Minibinder mutations against a Frankiaceae sterol-binding domain protein

The target is a sterol-binding domain protein from Frankiaceae.

Target sequence: MPQTLPDLAAFSLEELVAYTGGLSDAALTELMSGPERTTLLDEYFGRIARQAIPEKIKGQDAVVHFHITERPDGGVDYYEMVVRDGACTISKQVVESAKVTVTLDGVRFIKLISGKADPTKWFLTRKLKISGDMIFGGKVMSWFDIPTP

Starting minibinder sequence: GRRRRLRRIIRRAERILRRLRRLLARLRRRGAKREIDEFLKYYGGFTYLLSESQLELDEDDEELIDPDDPVYVSMAFIYVRRVRRAARRRLAQ

Modelled complex:
Amino acid sequence: MPQTLPDLAAFSLEELVAYTGGLSDAALTELMSGPERTTLLDEYFGRIARQAIPEKIKGQDAVVHFHITERPDGGVDYYEMVVRDGACTISKQVVESAKVTVTLDGVRFIKLISGKADPTKWFLTRKLKISGDMIFGGKVMSWFDIPTP
Amino acid sequence: GRRRRLRRIIRRAERILRRLRRLLARLRRRGAKREIDEFLKYYGGFTYLLSESQLELDEDDEELIDPDDPVYVSMAFIYVRRVRRAARRRLAQ
């Protein structure tokens, strides 16, 4: 059967952000509740890792975990981001301890990386959870060239 | 209407900010000055344009979950200040 998503492999990060940023909340919820969820999350994380700014990650050593909640089967999608030796990598195998763990649902994750929301309210209302060193987490966010609205 | 809603948001924001300023001052005196200042440096500088639908402050936003946590109180200050600023800007148009 045909896919419900465009060919994501042909999209730049900016194009992917524009595509999902143009979706209604209901459409985003449908995507994150359906079979396209894992593919979309994998594409976002892979492309975000490639947006690391070389000058800013040079000499850095950091492990950040992302827990993307509200998977339809009751599970959680785990991503381990490692910044080390001038590179940023993403893995779905969690093997190291993280300095920061970021926990939020898939719809909020898409909104966050699309620049459509200020995550501070989500933190204050427990919709976004940050475990560990939050000041370091804020520094890590500055290492990536993520499109803004 | 819309102007009445914006004025209500600003008044609530001002009430919350007065409390947050007192909490931050207390936390700074208790040894959290460096942590607060560093946090505001990294999180207070993000410039996000809030859409009109994002301009909300309700009774739940007035309830502070952890008023003794310098990071939580600093984040609350940043957020409420942004909401007040955005509401004021729209009211002035």

All structures and outcomes here are computed predictions, not experimental measurements.

What happens when the starting binder, the first template, takes Y43N in helix 2 and Y72R in helix 3? The mutant ranks far lower. In the template, Tyr43 lies against target Met134 and Gly138 and hydrogen-bonds to their backbone, while Tyr72 rests on target Leu124. The mutant cannot be placed reliably on the target, so its contacts are unknown. Asparagine may be too short to stand in for Tyr43, but this pair cannot isolate either mutation.

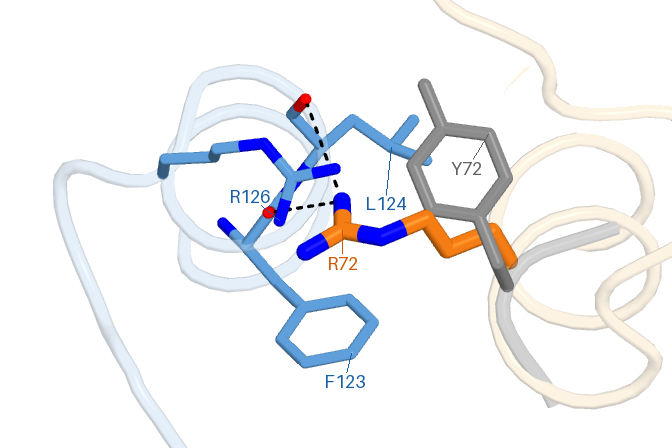
Y72R is shown with the old side chain in gray, the new one in orange, and target Phe123, Leu124 and Arg126 in blue. Each close-up shows one of several predicted models, with close polar atoms joined by dashes; the description keeps to bonds found in a majority of the models.

How does the binder fare with the loop mutation L49D? It is more likely to bind, by the model, and becomes the template. Neither leucine nor aspartate holds a steady contact with the target in this comparison, so the contacts do not explain the gain.

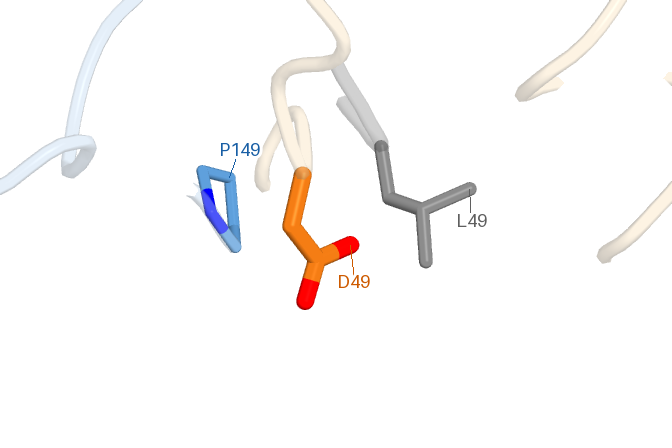
L49D is shown with target Pro149.

What follows from T47Y and Y48F in the same loop? The rank is about the same, and the template stays. Binder Thr47 has no lasting contact, and Tyr47 only grazes target Pro149. Phe48 keeps the tyrosine's contacts with target Ala117, Asp118 and Pro119 and adds Leu112, while binder Leu64 gains contact with target Thr125. The ring at position 48 seems to do the packing without needing its hydroxyl.

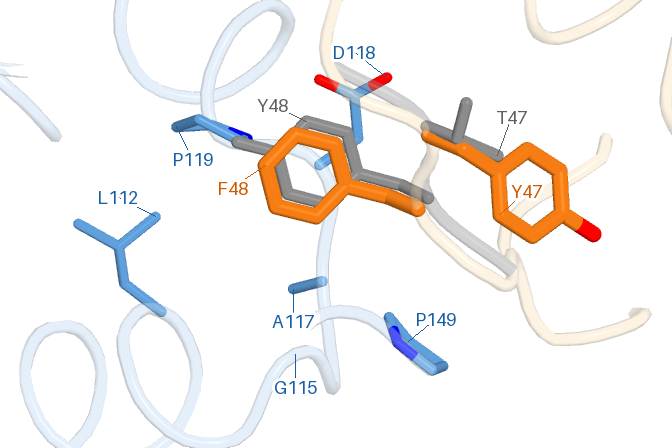
T47Y and Y48F appear with target Leu112, Gly115, Ala117, Asp118, Pro119 and Pro149.

Where does a mutant with A32R in helix 2 and M75F in helix 3 rank? It ranks far lower and is set aside. Binder Ala32 makes no steady contact, whereas Met75 nestles against Thr120, Phe123 and Leu124 on a target helix. No dependable arrangement of the complex emerges for the mutant. A rigid ring may not fit where flexible methionine does, though A32R could also contribute.

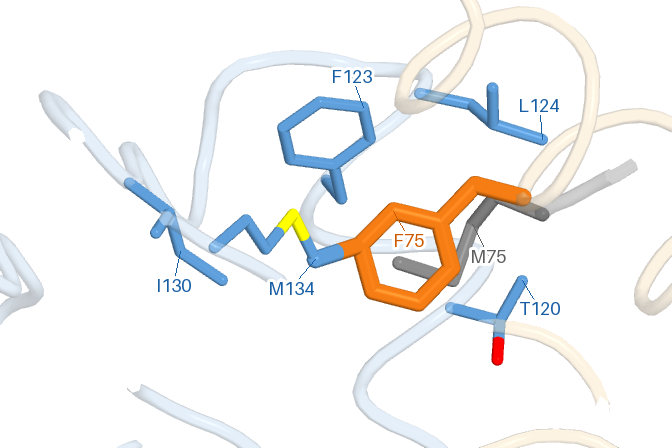
M75F is drawn among target Thr120, Phe123, Leu124, Ile130 and Met134.

What does the loop mutation Q54D do? It leaves the rank essentially unchanged and is not kept. In this template, Gln54 only brushes target Lys116, Ala117 and Asp118, while the new aspartate forms a salt bridge with target Lys121. The charges are complementary, but surface salt bridges compete with water, which may be why this one brings no clear benefit.

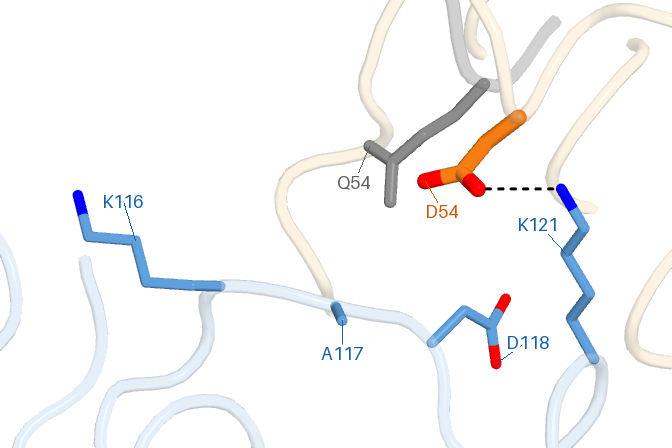
Q54D is shown with target Lys116, Ala117, Asp118 and Lys121.

How does Y72E in helix 3 compare with the template? The mutant is about as likely to bind, by the model, so tyrosine stays. Binder Tyr72, which in this template leans on target Phe123, gives way to a glutamate that forms a salt bridge with target Arg126. Binder Tyr48 also picks up target Gly115. The new interactions may roughly offset the lost aromatic contact.

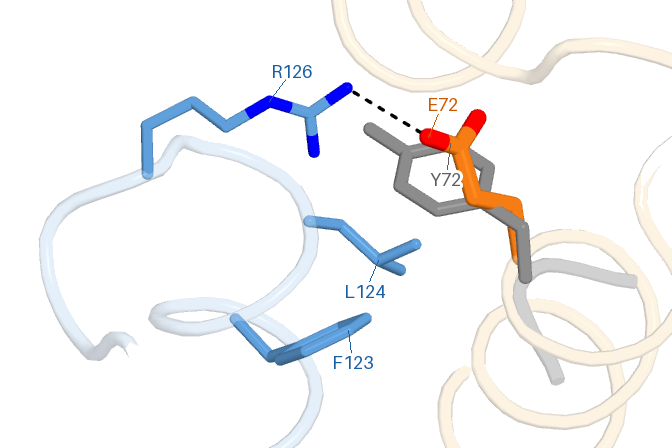
Y72E appears beside target Phe123, Leu124 and Arg126.

What about Y72L at the same position? This mutant also ranks level with the template and is not carried forward. Leucine preserves the contact with target Phe123, and binder Tyr48 again reaches target Gly115. Position 72 apparently has no need for an aromatic ring.

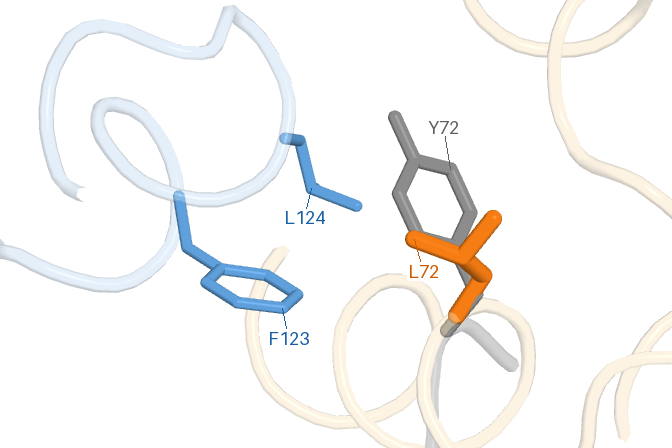
Y72L is drawn with target Phe123 and Leu124.

What is the effect of pairing Y72F with I78P, both in helix 3? The mutant ranks lower and is dropped. Phe72 keeps target Phe123 and adds Leu124, but Pro78 loses the isoleucine's contact with target Thr120. Target Asp118 gains packing from binder Tyr79 and loses it from binder Arg82. Proline is the likelier cause, since it tends to distort helices and position 72 tolerates larger changes, but it is not tested alone.

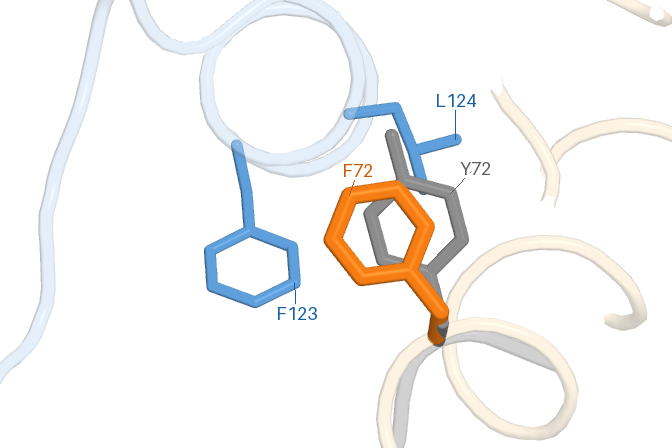
Y72F is shown with target Phe123 and Leu124.

Does Y79W in helix 3 alter the ranking? It makes no real difference, and the template stands. Binder Tyr79 lies against target Lys121 and Leu124, and tryptophan retains both while extending to Thr120. The site seems to have room for a larger ring without rewarding it.

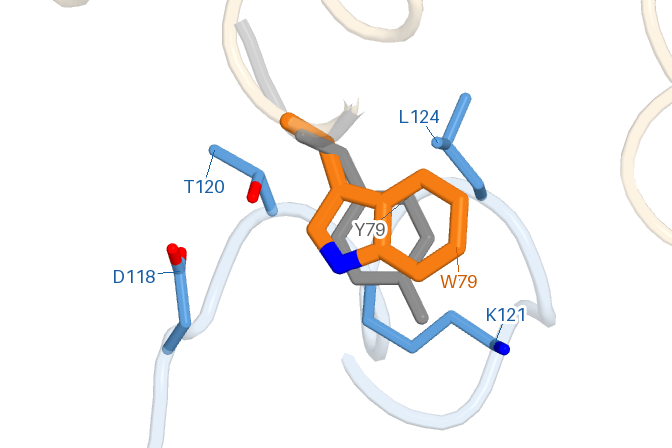
Y79W appears with target Asp118, Thr120, Lys121 and Leu124.

How do F39L in helix 2 and Y72R in helix 3 fare together? The mutant ranks higher, and both mutations enter the template. Binder Phe39 touches target Met134 and Ile135, while the smaller leucine keeps only Ile135. Arg72 retains target Phe123, adds Leu124 and hydrogen-bonds to the Leu124 backbone, although it comes near the like charge of target Arg126. Binder Leu64 also meets target Thr125.

The new hydrogen bond may outweigh the repulsion, but neither mutation can be credited alone. Because Arg72 is tolerated here, Y43N looks the more probable cause of the first mutant's steep fall.

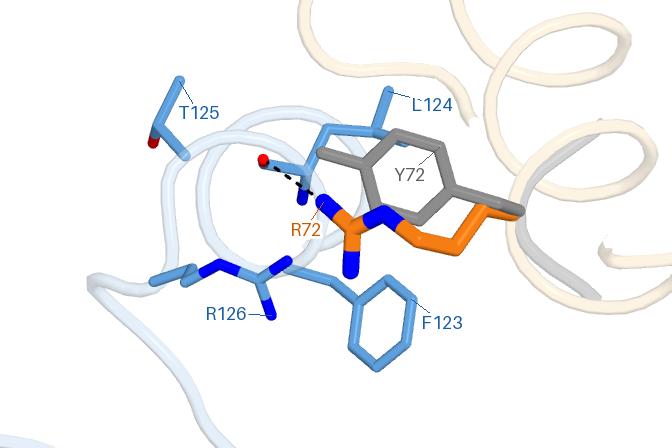
Y72R is drawn with target Phe123, Leu124, Thr125 and Arg126.

What happens with Y79N in helix 3? The rank holds about steady, and tyrosine is retained. Asparagine still touches target Lys121 and Leu124. Elsewhere, binder Tyr43 gains target Ile130 and binder Ile78 gains target Thr120, while binder Leu64 loses target Thr125. Taken with Y79W, this suggests that size matters little at position 79.

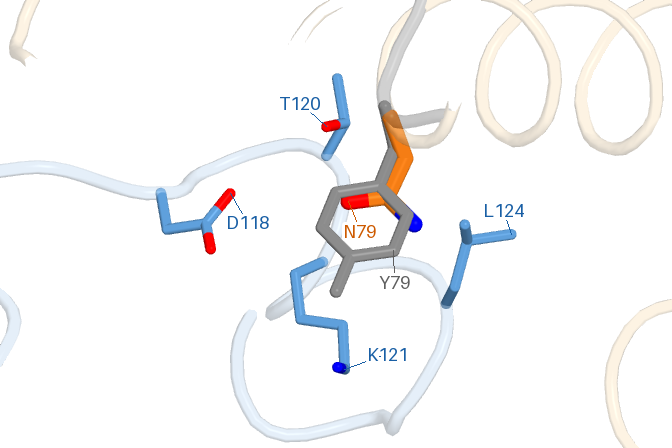
Y79N is shown with target Asp118, Thr120, Lys121 and Leu124.

Where does E38I in helix 2 leave the binder? It is about equally likely to bind, by the model, and the template is unchanged. Glutamate and isoleucine both sit against target Ile135, and binder Leu64 again parts from target Thr125. Glutamate's short hydrocarbon stretch may already supply what this nonpolar neighbor needs.

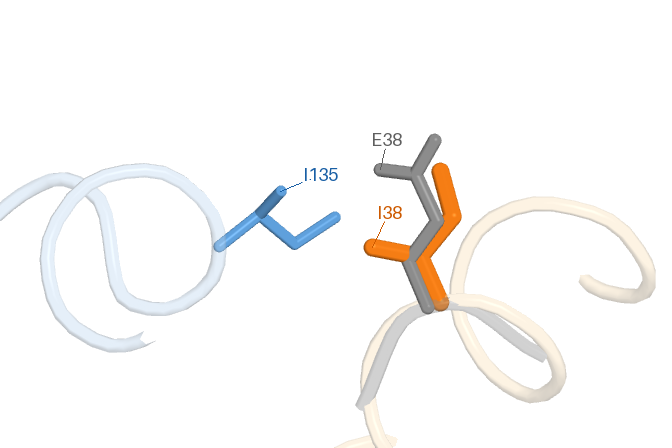
E38I appears beside target Ile135.

What comes of the loop mutation F46Q? The mutant ranks higher and takes over as the template. Binder Phe46 has no stable partner on the target, and glutamine makes only a glancing contact with target Met141. That explains little, though a polar side chain may suit this loop better than a hydrophobic ring that the target leaves uncovered.

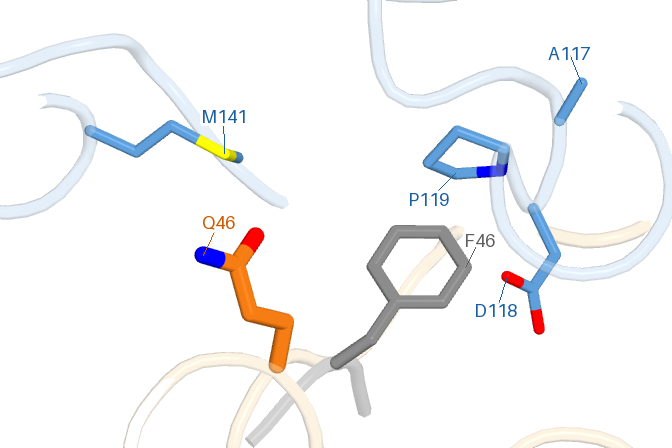
F46Q is drawn with target Ala117, Asp118, Pro119 and Met141.

How does the loop mutation D61L turn out? By the model, this mutant is more likely to bind, and it becomes the template. Binder Asp61 only skims target Lys121, and leucine touches target Leu124 just as lightly. Binder Glu35 and Tyr48 gain contacts with target Ile135 and Gly115, respectively, while binder Leu50 and Tyr79 lose theirs with target Asp118 and Thr120. Leucine may suit its nonpolar neighbor, but these scattered shifts point to no clear cause.

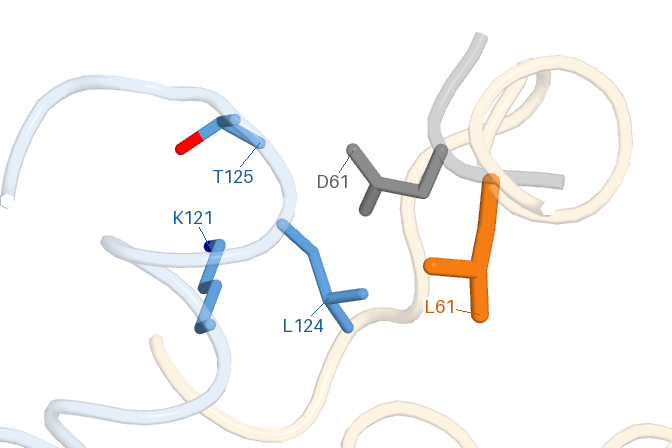
D61L is shown with target Lys121, Leu124 and Thr125.

What does E38W in helix 2 do? The mutant ranks lower, so glutamate stays. Tryptophan keeps target Ile135 and spreads onto Gly138 and Lys139. Binder Tyr42 gains a hydrogen bond to the backbone of target Gly138, and binder Arg72 gains packing and a backbone hydrogen bond at target Phe123. However, binder Leu39 and Tyr42 both lose target Ile135, and Tyr42 also loses target Lys139. Since isoleucine is tolerated here, the likely problem is tryptophan's bulk displacing its neighbors.

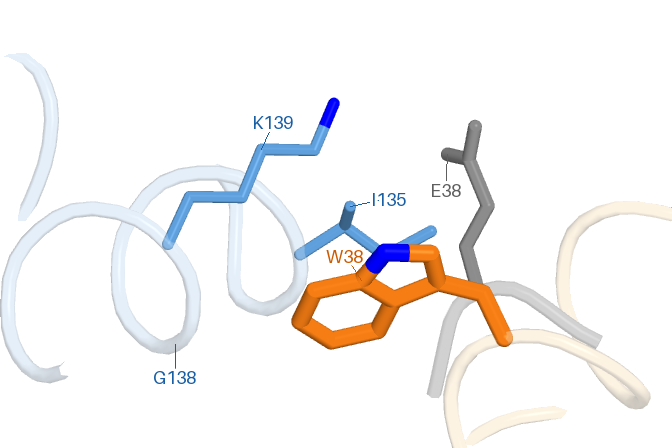
E38W appears with target Ile135, Gly138 and Lys139.

The best design overall carries F39L, F46Q, L49D, D61L and Y72R. It ranks far higher than the start, and its interface is predicted with confidence.

Final sequence: GRRRRLRRIIRRAERILRRLRRLLARLRRRGAKREIDELLKYYGGQTYDLSESQLELDEDLEELIDPDDPVRVSMAFIYVRRVRRAARRRLAQ

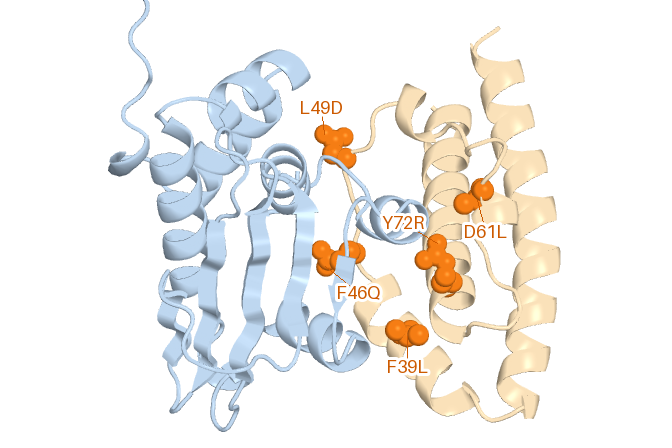
The final complex is shown with the target in pale blue, the binder in pale orange, and side chains that differ from the start as orange spheres.

The predictions favor a binder that covers the target's nonpolar helical patches at Phe123 and Leu124 and at Met134 and Ile135. From binder helix 2, Glu35, Glu38, Leu39 and Tyr42 gather around target Ile135, and position 43 appears to need tyrosine's reach and hydrogen bonding to the target backbone. From binder helix 3, nonpolar Val71 and flexible Met75 span target Phe123 and Met134, while Ala76 and Tyr79 cover target Leu124. Arginines add polar links, from binder position 72 to the target's Leu124 backbone and from position 82 to target Asp118 and Thr120.

In the binder's loop, an aromatic ring at 48 lies along target Ala117 to Pro119. The predictions prefer glutamine at 46, leucine at 61 and aspartate at 49, which in the final complex forms a salt bridge with target Lys116 and a backbone hydrogen bond with target Gly115. Binder positions 72 and 79 accept varied side chains, and an added contact alone does not ensure a higher rank. The predictions disfavor bulky tryptophan at 38 and, on the evidence of paired mutations only, asparagine at 43, phenylalanine at 75 and proline at 78 within helix 3.